The starting design is a 94-residue minibinder that sits against a β-sheet of its target, a cyclic nucleotide-binding domain-containing protein from Candidatus Saccharibacteria. All structures and outcomes described here are computed predictions rather than measurements, and real binding may differ.

Target sequence: MTNTTINKEVSVTRLGFKKNMTVYPQQVEFDGSTINFIDAGISCIVRSGERIAQIFTLTDGRSEFRLRSDNNGGAWTLLSISA

Starting binder sequence: PRRYLGPADFTLTFPDGEIVVLPIEEYEDEDEDGRTVLINHVPVPADSPRAIEAAELLFGFLTALLPDAIRATERVEPDDEPGHVRFVLTFVLR

Modelled complex:
Amino acid sequence: MTNTTINKEVSVTRLGFKKNMTVYPQQVEFDGSTINFIDAGISCIVRSGERIAQIFTLTDGRSEFRLRSDNNGGAWTLLSISA
Amino acid sequence: PRRYLGPADFTLTFPDGEIVVLPIEEYEDEDEDGRTVLINHVPVPADSPRAIEAAELLFGFLTALLPDAIRATERVEPDDEPGHVRFVLTFVLR
Repeated sequence: MTNTTINKEVSVTRLGFKKNMTVYPQQVEFDGSTINFIDAGISCIVRSGERIAQIFTLTDGRSEFRLRSDNNGGAWTLLSISA
Repeated sequence: PRRYLGPADFTLTFPDGEIVVLPIEEYEDEDEDGRTVLINHVPVPADSPRAIEAAELLFGFLTALLPDAIRATERVEPDDEPGHVRFVLTFVLR
């Protein structure tokens, strides 16, 4: 398994819904390509005082992507890709 | 002597919507070279495989949030609360 650090902003172009009605990024655009995630993956929220970090671990069936939600979902960063 | 930064929490949501929440006590310390050391105490019930799994996943997520850390360690020790262990997640910053 190879982990590649990216740390670049991405555009979420489609949102999905989990069974508990919370949202997750289902489709993103990165480097001119569209990436479609096959399920809601694993997400976490770390809360420390007023700081909140939310990270999603998602797969397109081939690779694993870690995405950080910034500004309460106003911006998204692709942290890394694992293949 | 370490400085208490306050409580935090970690909420993990699985694809099926199951949620696990772990409390975190955050501390800041300084090593012998003057570097900042972030320390997270995560008590979990010793007999809960799900909580233990969540604590291990937390280490991975925190590592991803701190790409500039020069060292990341995980260790487990007895917690003050009976029947619990404490994950100690330590990050040394540049």

The binder's first strand pairs with a target strand, with backbone hydrogen bonds from binder D9, T11 and T13 to target R47, I45 and S43, respectively. Along this stretch, binder A8 rests on target S48, F10 on target C44 and V46, L12 and F14 on target I42, and the loop residue P15 on target G41. From the binder's first helix, F61 meets target I42, C44 and I55, L62 meets target V46, and L65 meets target A53 and I55. Binder E26, in the second strand, hydrogen-bonds to target S48.

Each variant carries a replacement in the binder and is compared with the reference, the best design up to that point.

## Variant 1: F14I

F14I is expected to weaken binding. The phenylalanine in the first strand lies against target I42, whereas the isoleucine variant cannot be placed on the target with confidence. The ring may help seat this end of the strand, although there are no reliable new contacts to compare. F14 is kept.

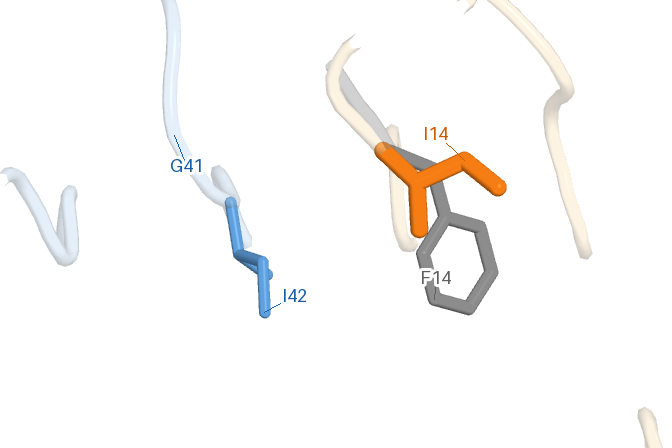
F14I near target G41 and I42, with the old side chain in gray, the new one in orange and target residues in blue. These views use one predicted model apiece and draw its polar contacts as dashes; the discussion ignores those that don't recur across predictions.

## Variant 2: A8N

For the A8N variant, predicted binding to the target deteriorates. Alanine rests against target S48 at the other end of the paired strand. With asparagine, the model finds no dependable arrangement of the complex, so the cause remains unclear. The starting design is still the reference.

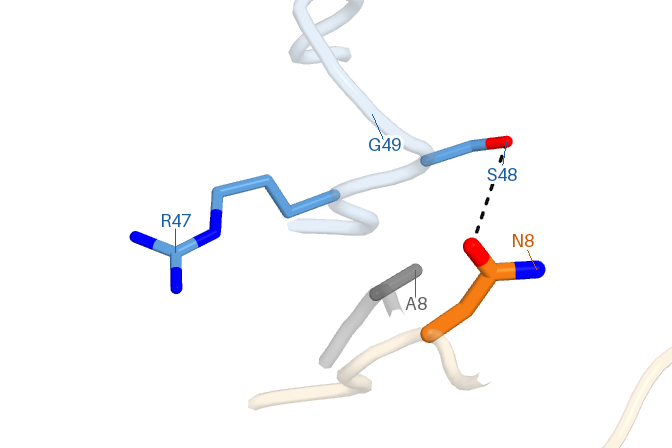
A8N beside target R47, S48 and G49.

## Variant 3: F10A

After F10A, the binder is predicted to hold the target far more tightly than the reference does. The ring covers target C44 and V46, while alanine only grazes these and I45. Binder L12 loses contact with target I42, but binder F61 now also reaches target S43, F56 and T57. Removing a bulky group from the strand plausibly relieves crowding and lets the helix settle against the sheet. F10A is carried forward.

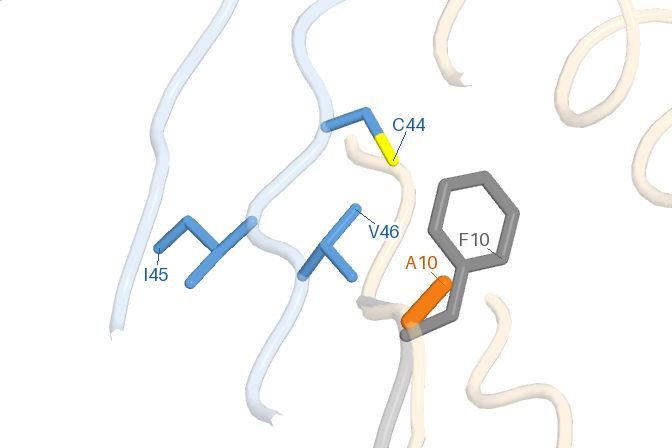
F10A opposite target C44, I45 and V46.

## Variant 4: A8Q

The A8Q variant is modelled as a worse binder than the reference. Glutamine still touches target S48, but binder E26 loses its hydrogen bond to that serine, and binder D9 no longer lies against target R47. The longer side chain may be hard to accommodate at this end of the strand. A8 is retained.

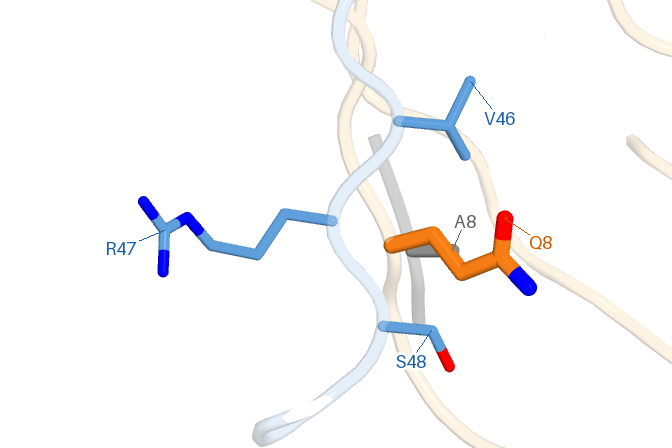
A8Q with target V46, R47 and S48.

## Variant 5: D9E

For predicted binding to the target, D9E is about neutral. Glutamate preserves the backbone hydrogen bond to target R47 but gives up the salt bridge and packing that aspartate has with it. This suggests that the strand pairing matters more here than the side-chain contacts. The reference keeps D9.

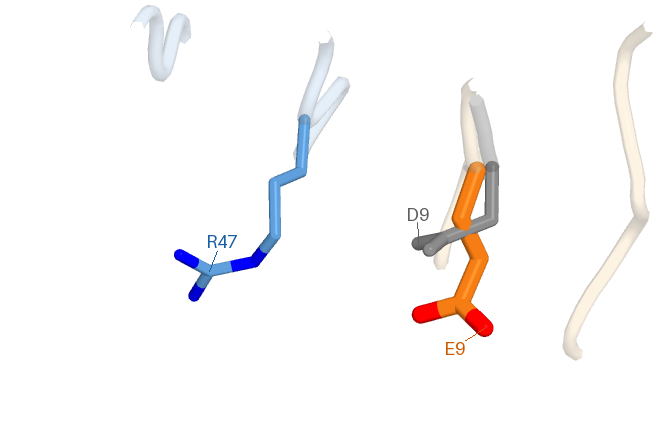
D9E next to target R47.

## Variant 6: A64K

A64K is expected to weaken binding. In the first helix, alanine lightly touches target R66 and L79. Lysine also brushes target N3, I55 and S80 without forming a firm contact, while packing is lost between binder D9 and target R47 and between binder F61 and target S43. A long, positive side chain near target R66 may bring both crowding and repulsion. A64 stays.

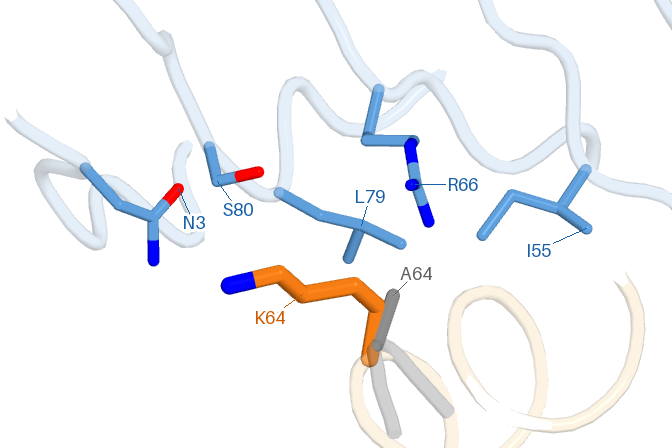
A64K among target N3, I55, R66, L79 and S80.

## Variant 7: L57E

For the L57E variant, computed binding is essentially unchanged. This position in the binder's helix leans on target I42 with either residue. The methylene groups of glutamate can presumably stand in for leucine, while its charge finds no partner in this complex. The replacement is not adopted.

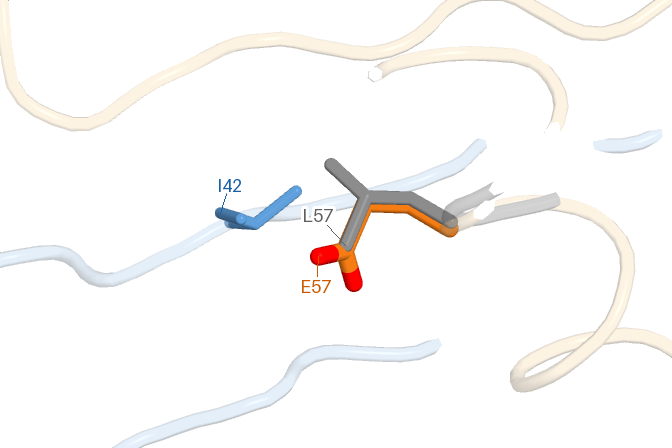
Binder L57E against target I42.

## Variant 8: L12Y

After L12Y, the modelled binder grips the target more loosely than the reference does. Both residues contact target C44 from the paired strand. Binder P15 gains contact with target I42 and binder A64 with target L79, but binder D9, T13 and F61 lose their packing against target R47, K18 and I42, respectively. One possible cause is that the polar hydroxyl suits this nonpolar patch poorly. L12 is kept.

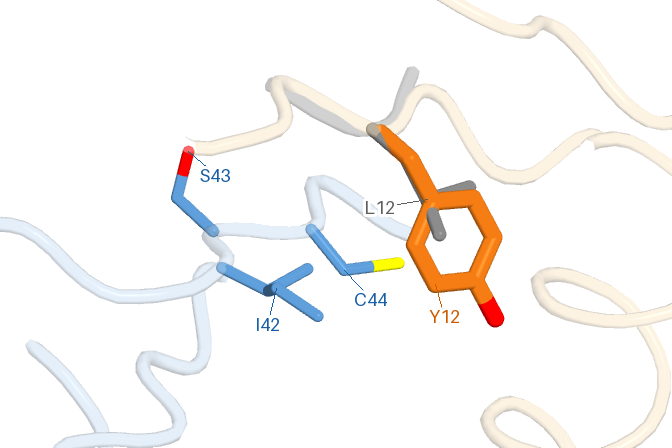
L12Y facing target I42, S43 and C44.

## Variant 9: L57D

The L57D variant is predicted to be about as good a binder as the reference. The short, charged aspartate only skims target I42, where leucine makes a fuller contact, and binder T13 stops packing against target K18. Leucine's hydrophobic contact therefore seems to contribute little. The reference is unchanged.

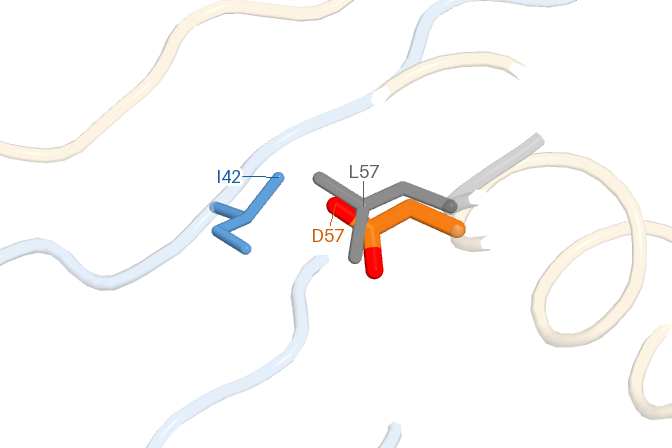
Binder L57D near target I42.

## Variant 10: T13N

For computed binding, T13N is roughly neutral. Asparagine keeps the backbone pairing with target S43 and the packing against target K18. It adds a backbone-mediated hydrogen bond with K18 and hydrogen bonds to target N20 and T22, and binder P15 picks up target I42. The new polar bonds may merely replace ones otherwise made with water. T13 remains.

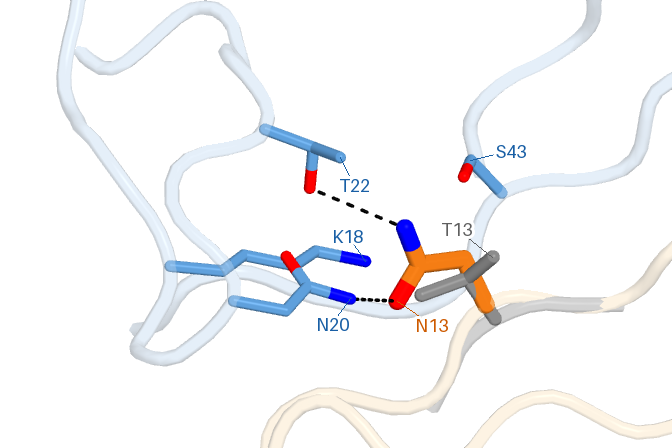
T13N with target K18, N20, T22 and S43.

## Variant 11: F61V

F61V is expected to improve binding. Phenylalanine spreads from the helix across target I42, S43, C44, I55, F56 and T57, whereas valine contacts only C44 and I55. Binder D9, T13 and L62 also lose packing against target R47, K18 and V46, respectively, while binder A64 closes onto target L79. A compact hydrophobic residue may let the helix fit the sheet more comfortably, even though it touches less of it. F61V joins F10A in the reference.

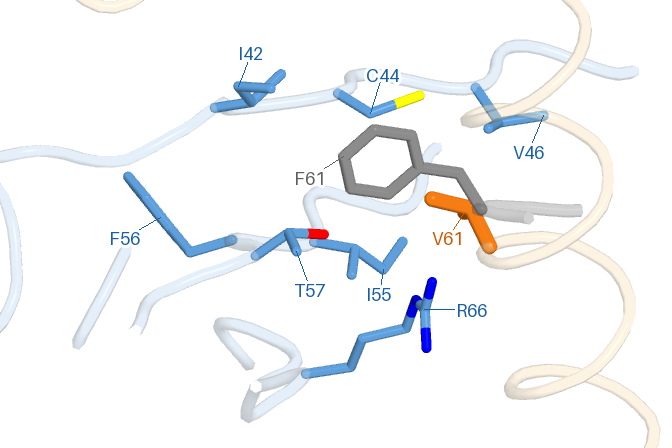
F61V over target I42, C44, V46, I55, F56, T57 and R66.

## Variant 12: D9E

For D9E on the F10A/F61V reference, predicted binding stays about the same. The salt bridge to target R47 again disappears while the backbone hydrogen bond survives. The agreement between the two backgrounds supports a minor role for this charge pair. D9 is retained.

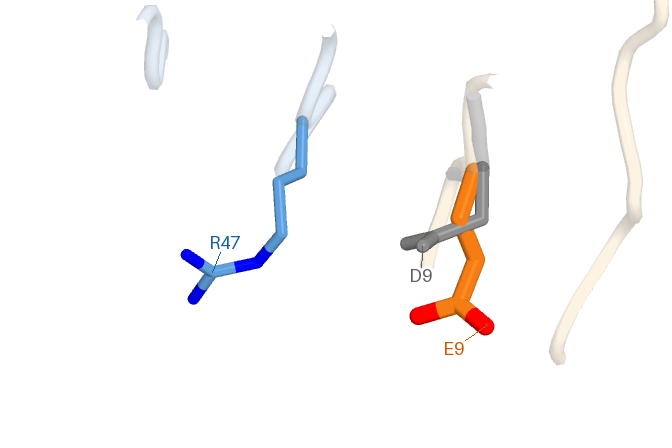
D9E alongside target R47.

## Variant 13: L12K

After L12K, the binder is predicted to hold the target far more loosely than the reference does. Leucine in this reference sits against target I42 and C44. Lysine keeps only the C44 contact, although binder D9 regains its packing on target R47. The likely cost is placing a charge on a nonpolar patch with nothing to compensate it, a more severe form of the mismatch proposed for tyrosine. L12 stays.

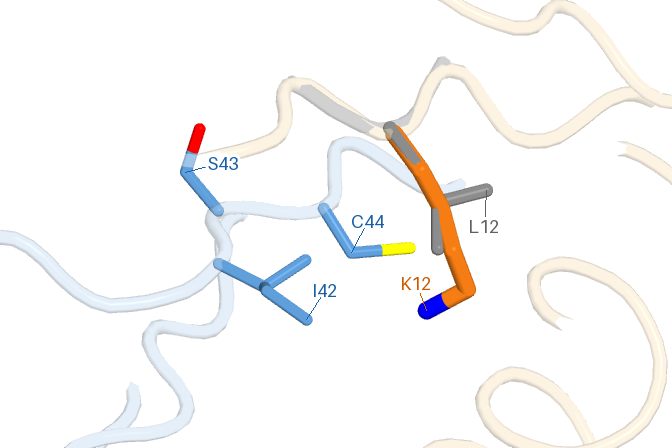
L12K opposite target I42, S43 and C44.

## Variant 14: A8N

On the F10A/F61V reference, the A8N variant is modelled as an about equally good binder. Asparagine touches target R47 as well as S48, and binder D9 also settles against R47, while the hydrogen bond from binder E26 to target S48 is lost. These changes may offset one another. The contrast with A8N in the starting design shows that an outcome can depend on the rest of the binder. A8 is kept.

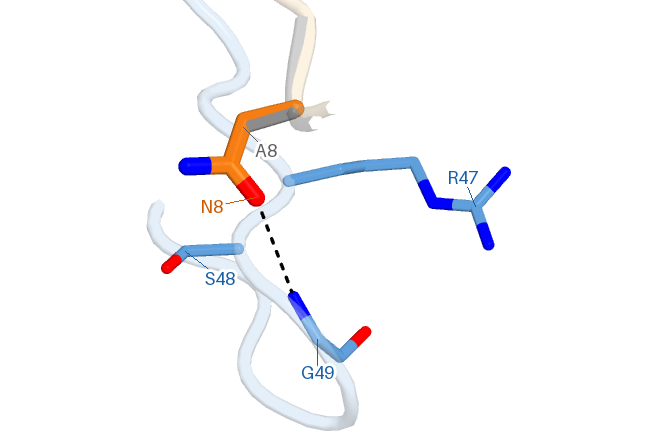
A8N near target R47, S48 and G49.

## Variant 15: V61I

For predicted binding, V61I is about neutral. Isoleucine meets target C44 and I55 just as valine does, and no other contact changes. Both are β-branched and hydrophobic, and the site appears to have room for the extra carbon without gaining from it. V61 remains in the reference.

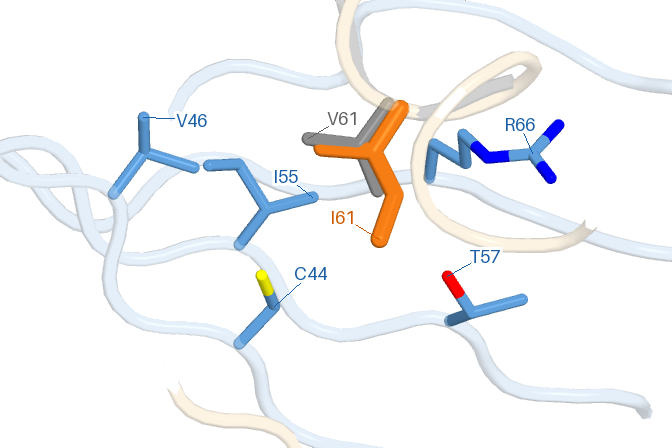
V61I with target C44, V46, I55, T57 and R66.

## Variant 16: L57E

On the F10A/F61V reference, L57E is expected to improve binding. Glutamate maintains leucine's contact with target I42 and adds a hydrogen bond to target T57 and a salt bridge to target R66. Binder D9 also recovers its packing against target R47.

This variant differs from the earlier, neutral L57E variant only at binder position 61. The F61 ring lies against target T57 in the F10A design, so the smaller valine may open the way for the carboxylate to reach its partners. L57E is carried forward.

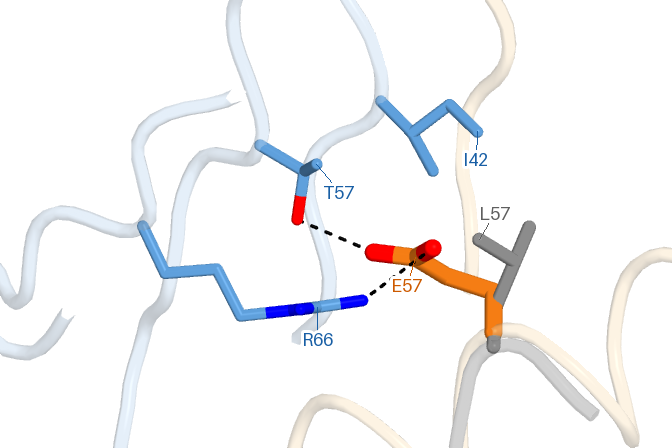
Binder L57E with target I42, T57 and R66.

## Variant 17: A8W

For the A8W variant, computed binding deteriorates. Tryptophan reaches target V46 in addition to S48, but binder D9 loses its packing against target R47 and binder E26 its hydrogen bond to target S48. As with glutamine, a large side chain seems to disturb its surroundings more than its own contacts repay. A8 is retained.

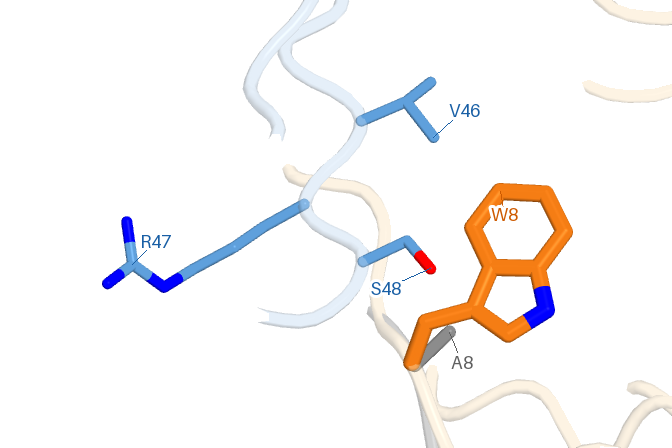
A8W beside target V46, R47 and S48.

## Variant 18: L12F

After L12F, the binder is predicted to hold the target about as tightly as the reference does. Like lysine, phenylalanine keeps the contact with target C44 and loses the one with I42, so that loss alone is unlikely to explain the lysine result. Polarity fits the series better than size does, although tyrosine was tested on an earlier reference. L12 is kept.

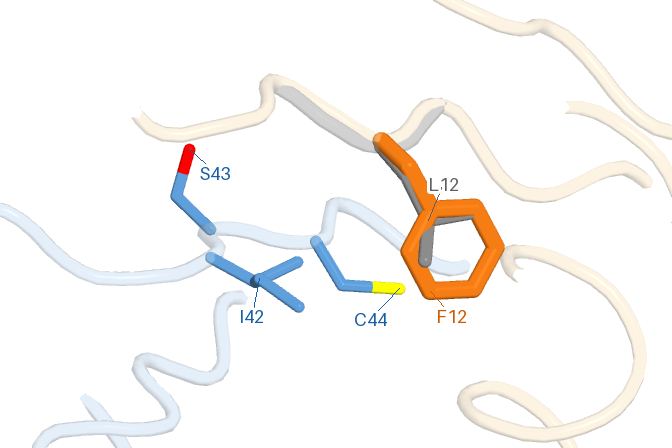
L12F against target I42, S43 and C44.

## Final design

The best design overall is F10A/L57E/F61V. It is predicted to bind far better than the starting design, and its interface is modelled with confidence.

Final binder sequence: PRRYLGPADATLTFPDGEIVVLPIEEYEDEDEDGRTVLINHVPVPADSPRAIEAAEELFGVLTALLPDAIRATERVEPDDEPGHVRFVLTFVLR

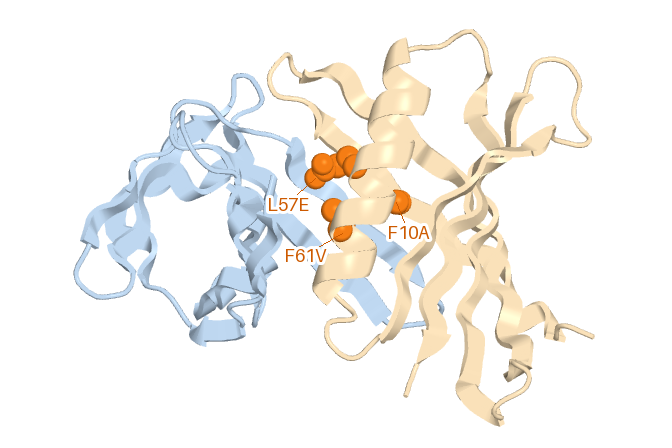
The final complex, with the target in pale blue, the binder in pale orange and the side chains changed by F10A/L57E/F61V as orange spheres.

## What the target wants from a binder

The predictions favor a binder strand paired through its backbone at positions 9, 11 and 13 with target R47, I45 and S43, and nonpolar side chains covering target I42, C44 and I55. Binder position 12 does best with leucine or phenylalanine, and position 14 with phenylalanine rather than isoleucine. Binder P15 and L65, which were not varied, extend the contact to target G41 and I55. The salt bridge at binder position 9 and extra hydrogen bonds at position 13 appear to matter little.

Where the binder's strand and helix meet the target sheet, the predictions prefer compact residues to aromatic rings: alanine at position 10, and valine or isoleucine at 61. With valine there, they also favor glutamate at binder position 57, which engages target T57 and R66. Alanine suits binder positions 8 and 64, next to target S48 and L79. The choices to avoid, on these predictions, are long or bulky residues at binder position 8, lysine at 64, and polar groups at 12, above all the charge of lysine.